Side-chain replacements in a nanobody against an actinomycete peptidase domain

The target is a peptidase S24/S26A/S26B/S26C domain-containing protein from Actinomycetes, with the sequence: MRFFAARVSGPSMVPTLRSGDLILARRTTSARPGDVVVARFRSRPDLLVVKRVVRAEAGGWWLVSDNGLTSDDSRAYGVADVVGRVIARYWPSPRSVMRHKGTGVTEP

The starting nanobody, numbered sequentially along its chain, is: QVQLVESGGGSVQAGGSLRLSCAASGVTDSIFMMGWFRQAPGKQREFVAAIVVEDGETYYADSVKGRFTITRDNAKNTMYLQMDSLKPEDTAVYYCNALVVSRGDRVRNYWGQGTQVTVSS

Predicted starting complex, target first:
Amino acid sequence: MRFFAARVSGPSMVPTLRSGDLILARRTTSARPGDVVVARFRSRPDLLVVKRVVRAEAGGWWLVSDNGLTSDDSRAYGVADVVGRVIARYWPSPRSVMRHKGTGVTEP
Amino acid sequence: QVQLVESGGGSVQAGGSLRLSCAASGVTDSIFMMGWFRQAPGKQREFVAAIVVEDGETYYADSVKGRFTITRDNAKNTMYLQMDSLKPEDTAVYYCNALVVSRGDRVRNYWGQGTQVTVSS
Repeated sequence: MRFFAARVSGPSMVPTLRSGDLILARRTTSARPGDVVVARFRSRPDLLVVKRVVRAEAGGWWLVSDNGLTSDDSRAYGVADVVGRVIARYWPSPRSVMRHKGTGVTEP
Repeated sequence: QVQLVESGGGSVQAGGSLRLSCAASGVTDSIFMMGWFRQAPGKQREFVAAIVVEDGETYYADSVKGRFTITRDNAKNTMYLQMDSLKPEDTAVYYCNALVVSRGDRVRNYWGQGTQVTVSS
């Protein structure tokens, strides 16, 4: 399947995404800096997470949380493998999830 | 270019049932997700239920879980919302939504015009 839906768990992507949000992702193993992705840290292969891509590293991806109060990302767990690229949030209301080239979410 | 036409709204007593339909037409092969949202007077529009077109996976707001059932007829490009055990708090205008994903992962939302559901006690 080209796309999948998922629920966000935890606060790490605030304010971009909040716990309980229903999101849509395209299945892919590739990403670009600033993408929001569904991924697995290689050190935690049984856990899916949602994070923002910083860069490619060691054949995988270095990811960060959008929430500045959290560091449950590559800073703690190292490189991740991408499972999908988040393209939209459907709940609580439908909107695009934008790639960001800097340090925060670009507002429309 | 997707057009959505809702039907099936009306008035019922609490405990009753209604079935809403949303027929999609136009360029429908790029619809990824369809869903129902509702808006009561003086409140913000809220999510009710959604279905993923490719795999039929469904999602529900907690307030309707166990009472509402979303289904889709792939051949007719029509989505249904079976609403059972209706309560006065379900009174709202119900809107159909289709989320379209096009080339370059561009996302567009299409909305129906809404259908009134009124539940009296």

All structures and changes in binding described here come from computational assessment of predicted complexes, not from measurement.

The first trial, G35S in the binder's CDR1, is predicted to be damaging. Glycine makes a backbone hydrogen bond to target Y90. Serine also hydrogen-bonds to this tyrosine and rests against it, but binder F47 and A50 lose their contact with Y90, and binder F37 leaves target P94. Even a small side chain here appears to disturb the surrounding packing, and the starting design remains the reference.

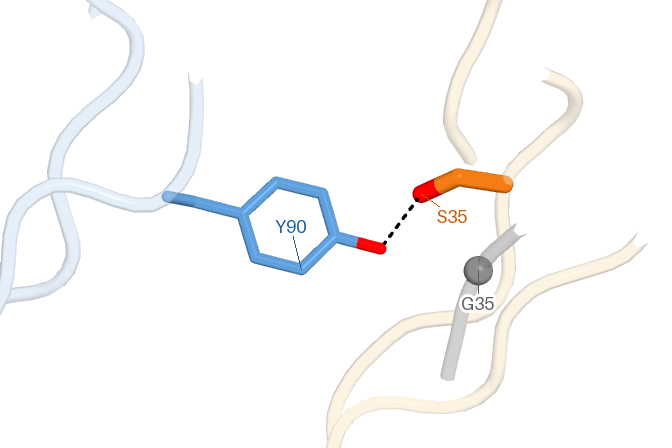
G35S beside target Y90, with the old side chain in gray, the new one in orange and the target in blue. Dashes in these pictures mark polar contacts in a single prediction; the text follows the consensus of the predictions, so the two can differ.

With M33I, also in CDR1, predicted affinity rises. Methionine contacts target Y90, whereas isoleucine lies against both Y90 and L24. Binder L99 also reaches L24, and binder N97 gains a backbone hydrogen bond to Y90. The shorter, branched side chain plausibly fits these strand residues more snugly. This design becomes the reference.

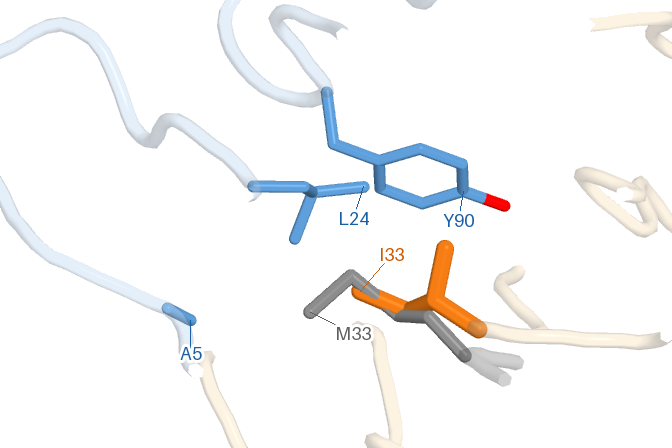
M33I with target A5, L24 and Y90.

The CDR3 replacement N97L brings a large predicted loss. Asparagine sits against target Y90 and hydrogen-bonds to it through both side chain and backbone, while leucine contacts target P94 instead. Binder G35 loses its bond to Y90 as well, and binder F37 shifts from Y90 and P94 to target W91. Leucine is similar in size but has no amide, which suggests that polar bonding holds this region in register.

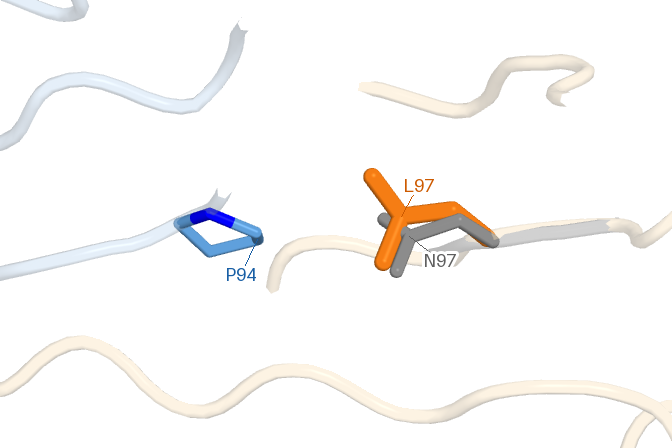
N97L near target P94, with the old binder superimposed on the new pose.

Trial 4 combines I33L, L99Y and D105S, and is predicted to bind far worse. Leucine at 33 keeps target L24 and Y90 as partners, and tyrosine at 99 adds target A88 and P94. Serine at 105 hydrogen-bonds to target R26 but gives up the aspartate's salt bridges with R26 and R85. Backbone hydrogen bonds linking binder E54 to target R2 and binder N97 to Y90 also disappear. The lost charge is a plausible contributor, although the effects cannot be separated.

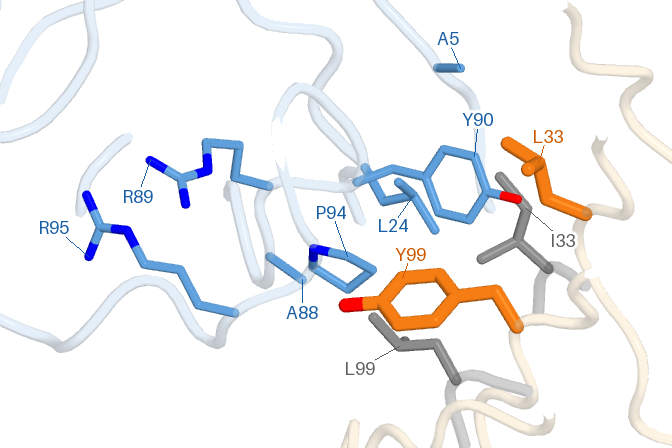
L99Y and I33L with target residues including L24, A88, Y90 and P94.

At the same positions, I33Y, L99F and D105A are together predicted to be strongly deleterious. The complex cannot be modelled reliably, so the new contacts are unknown. Aromatic rings may crowd the space that isoleucine and leucine occupy over target L24 and Y90, and alanine cannot pair with the target arginines.

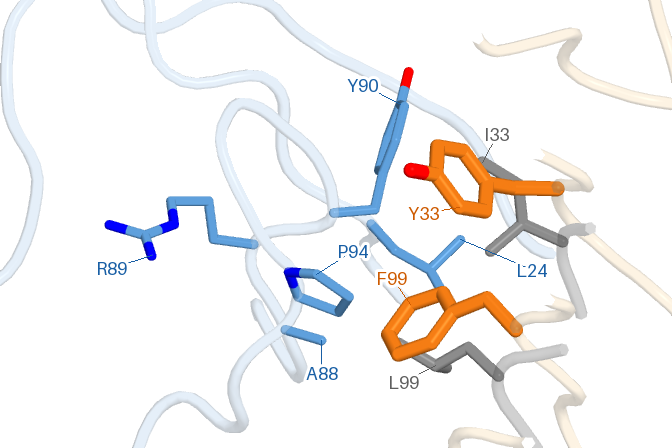
L99F and I33Y with target L24, A88, R89, Y90 and P94.

V52I, in CDR2, is predicted to be neutral. Valine only grazes target A5, and isoleucine makes similarly marginal contact with A5 and L24. The position seems too peripheral for an extra carbon to matter, and the reference keeps valine.

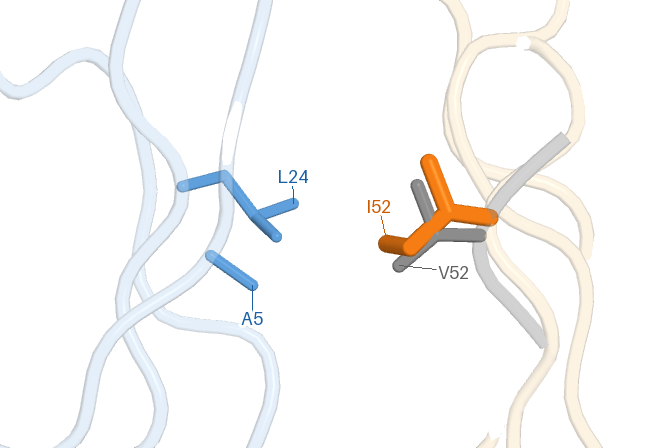
V52I with target A5 and L24.

Predicted affinity falls sharply when F32I, G35E and L99R are made together in trial 7. In the reference, F32 covers target F3, F4 and L24, G35 bonds to target Y90, and L99 lies on L24 and Y90. No dependable binding geometry emerges for the variant. Placing charges in this largely nonpolar region is probably costly, but no single replacement can be blamed.

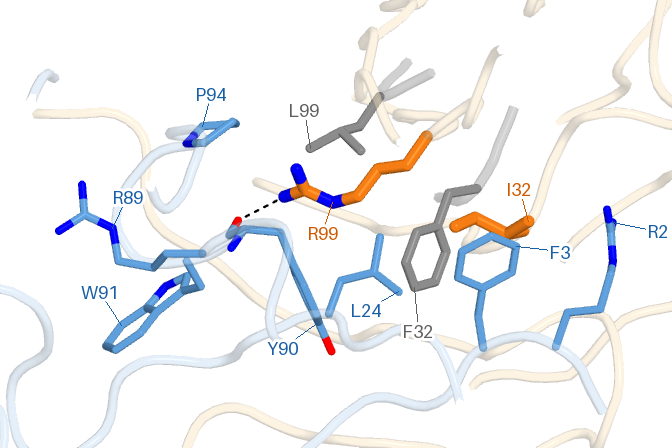
F32I and L99R with target residues including F3, L24 and Y90.

Trial 8 introduces A50Y, E54W and Y59R in CDR2, for a predicted loss. Tyrosine at 50 extends from target Y90 to L22 and W91. Tryptophan at 54 meets target M1, F4 and L24, but forfeits the glutamate's salt bridge and backbone hydrogen bond with target R2. Arginine at 59 leaves target A5 and L22 for W91 and the backbone of G20, and comes close to the like charge of target R7. The new packing apparently fails to repay the poorer electrostatics.

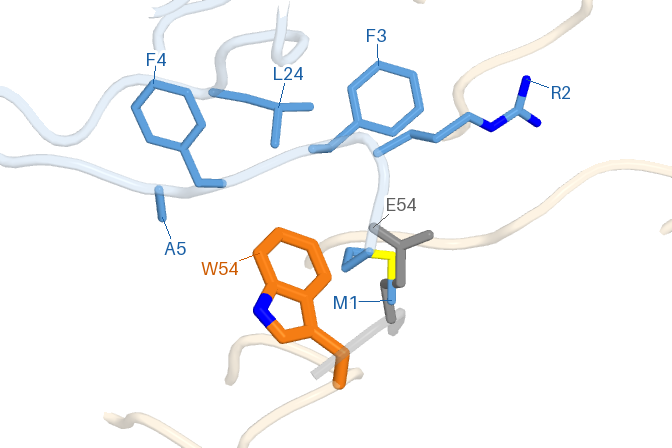
E54W with target residues including M1, R2, F4 and L24.

D105T, made alone, is predicted to be deleterious. The aspartate lies against target R26 and I87 and forms salt bridges with R26 and R85, whereas threonine merely brushes R85. A neutral, branched side chain seems a poor partner for this basic patch, consistent with the earlier combinations containing serine or alanine.

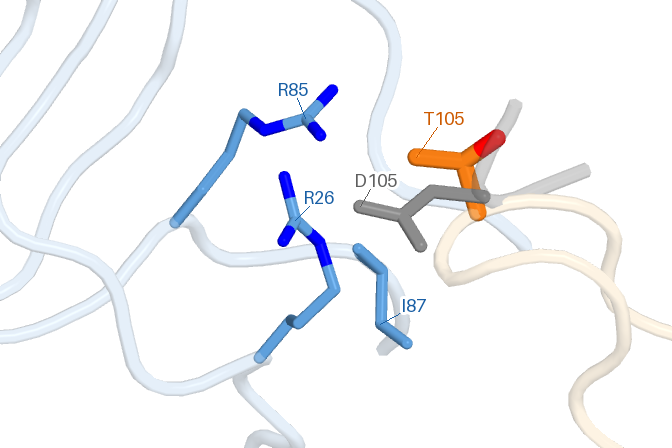
D105T with target R26, R85 and I87.

In trial 10, the L99E variant is predicted to bind worse. Leucine spans target L24 and Y90, and glutamate retains only Y90. The likely cost is a carboxylate partly withdrawn from water against a hydrophobic surface, with no salt bridge to compensate.

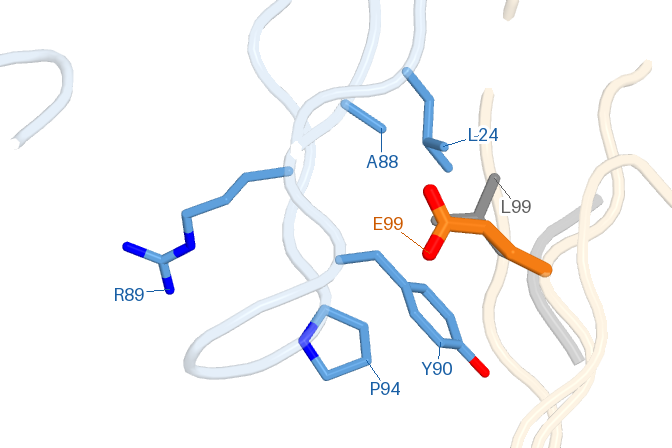
L99E with target L24, A88, R89, Y90 and P94.

G35I gives a predicted loss. Isoleucine touches target Y90, but the glycine's backbone hydrogen bond is gone, and binder F37, F47 and A50 all lose contact with that tyrosine. Taken with the serine result, this suggests that glycine leaves room for Y90 to settle among the neighbouring binder residues.

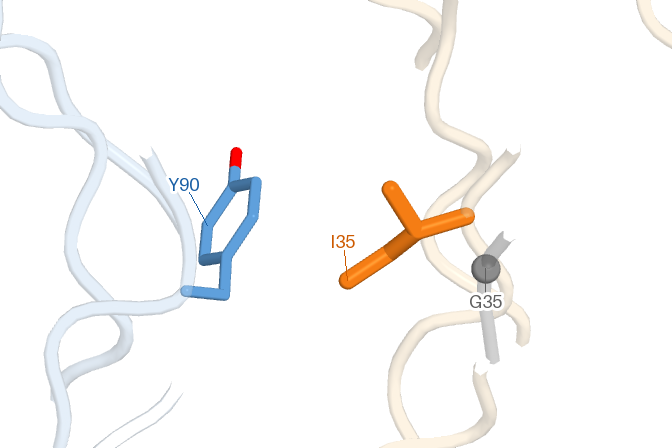
G35I beside target Y90.

N109T, in CDR3, is predicted to be advantageous. Asparagine rests on target P94, while threonine touches it only lightly in this model, so the contacts do not explain the gain. The replacement joins M33I in the reference.

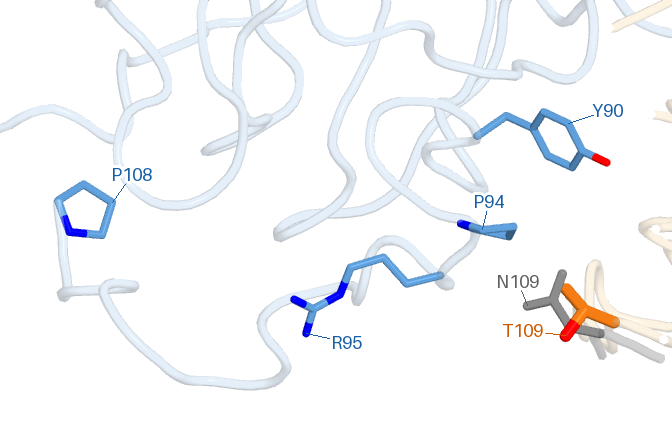
N109T with target Y90, P94, R95 and P108.

Predicted affinity falls with D105E in trial 13. Glutamate preserves the salt bridges to target R26 and R85 and the contact with I87, so no lost interaction accounts for the result. The longer, more flexible chain may be more costly to hold in place, and negative charge alone appears insufficient.

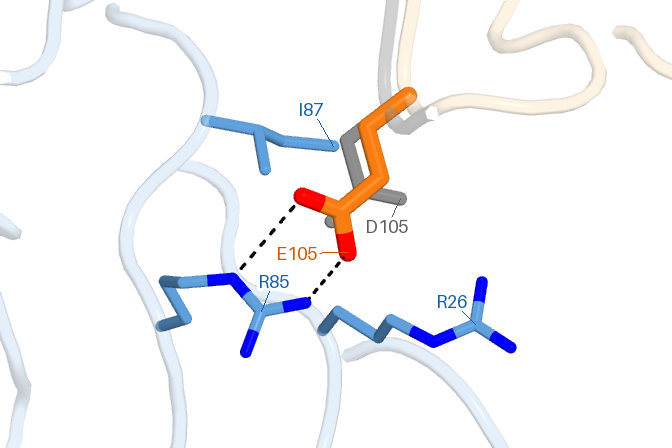
D105E with target R26, R85 and I87.

Trial 14 combines S30D, F32Q and R108K, and is predicted to be beneficial. Binder positions 30 and 108 have no persistent contact with the target before or after. Phenylalanine at 32 contacts target F3, F4, L24 and I87 in the reference, and glutamine keeps only F3. Meanwhile binder E54 moves from target M1 to F3, and binder L99 loses L24. The reduced packing offers no clear explanation, although the target's N-terminal segment may settle better against E54. All three replacements enter the reference, with none individually credited.

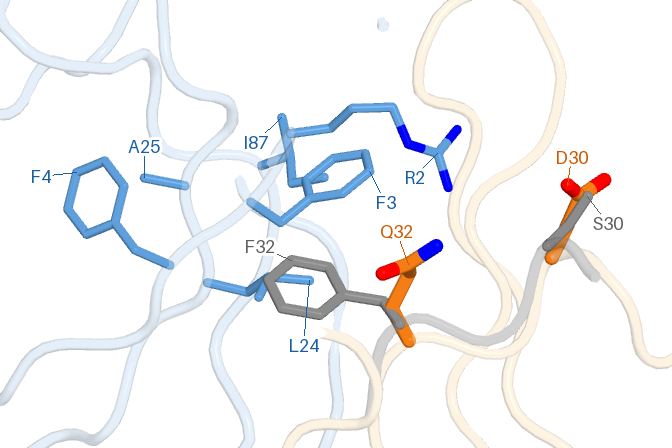
F32Q and S30D with target residues including R2, F3, F4, L24 and I87.

D55N is predicted to be tolerated, with essentially no change in binding. Aspartate and asparagine both lie against target M1, a contact that apparently does not need a charge. The reference retains aspartate.

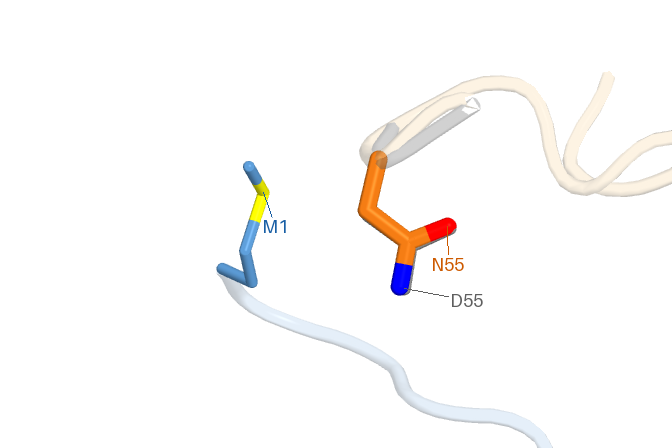
D55N beside target M1.

A large predicted loss follows I33W. Tryptophan keeps the isoleucine's contacts with target L24 and Y90 and adds A5 and L22, while binder E54 slips from target F3 back to M1. The indole touches more of the target, but it is probably too bulky to let the surfaces fit closely.

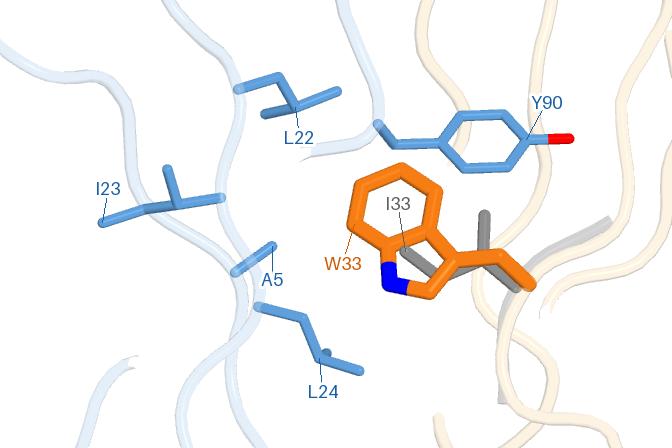
I33W with target A5, L22, I23, L24 and Y90.

Trial 17, comprising Q32M, D55F and N97V, is predicted to be severely damaging. Methionine at 32 adds target L24 to the contact with F3, phenylalanine at 55 extends from target M1 to F3 and F4, and binder D30 gains a salt bridge with target R2. Valine at 97, however, loses the hydrogen bonds to target Y90 and scarcely reaches P94. Binder G35, F37 and F47 also disengage from Y90. The resemblance to N97L points to position 97 as a likely cause, though this trial does not isolate it.

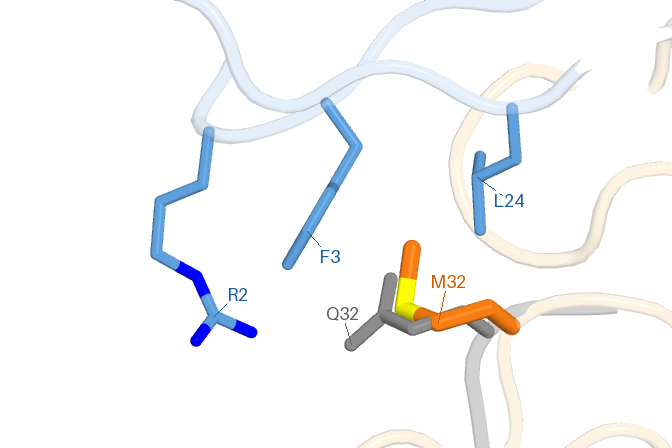
Q32M with target R2, F3 and L24.

The variant carrying E54I, D55N and V107P is predicted to bind worse. Glutamate at 54 hydrogen-bonds to the backbone of target R2 and F3 and pairs with the charge of R2, whereas isoleucine only skims F3. Asparagine at 55 no longer holds target M1, and proline at 107 keeps the valine's contacts with target I87, A88 and S96. Since D55N alone is neutral, the lost glutamate interactions are a reasonable explanation, although proline may also constrain CDR3. The reference is unchanged.

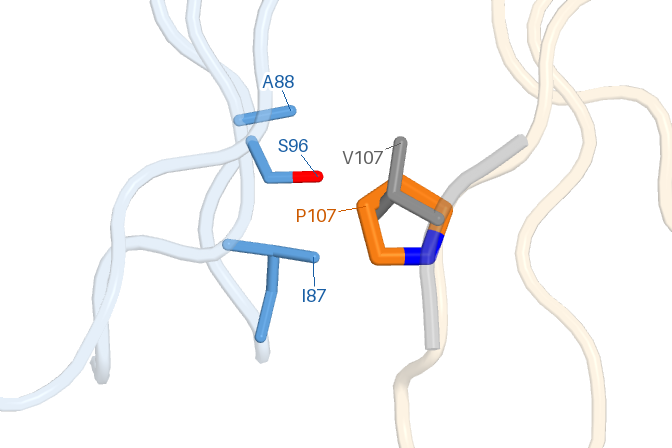
V107P with target I87, A88 and S96.

The best design overall is that of trial 14, which carries S30D, F32Q, M33I, R108K and N109T. It has a confidently modelled interface and is predicted to bind far better than the starting nanobody. Its sequence is: QVQLVESGGGSVQAGGSLRLSCAASGVTDDIQIMGWFRQAPGKQREFVAAIVVEDGETYYADSVKGRFTITRDNAKNTMYLQMDSLKPEDTAVYYCNALVVSRGDRVKTYWGQGTQVTVSS

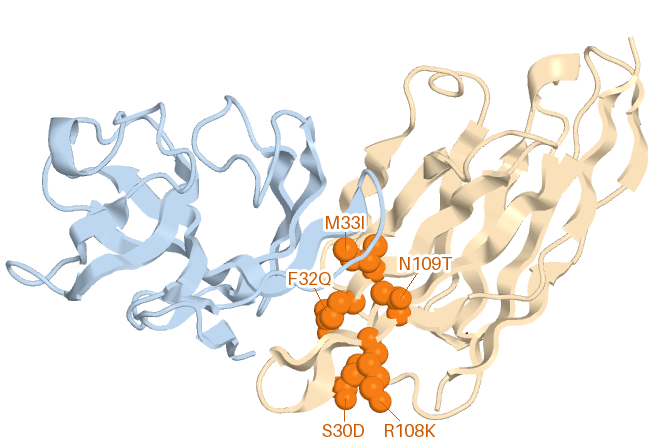
The final complex, with the target in pale blue, the binder in pale orange and the side chains that differ from the start as orange spheres.

The predictions favor a binder organized around target Y90. Binder N97 supplies hydrogen bonds, G35 offers its backbone and apparently some free space, and F37, F47 and A50 surround the tyrosine. Beside them, medium-sized aliphatic residues are preferred, with isoleucine at 33 bridging to target L24 and leucine at 99 lying on Y90. Further nonpolar contacts come from binder Y59 on target A5 and L22, V101 and V107 on target I87, and W111 on target P94, although none of these positions is tested alone.

Around this core, the predictions favor acidic partners for the target's arginines: specifically aspartate at binder position 105 for R26 and R85 and, on evidence from combined replacements, glutamate at 54 for R2. Threonine is preferred to asparagine at 109, position 32 need not be aromatic, and positions 52 and 55 accept conservative changes. The changes to avoid are a side chain at 35, a hydrophobic residue at 97, a bulky ring at 33, a charge at 99, and lengthening or neutralizing the aspartate at 105.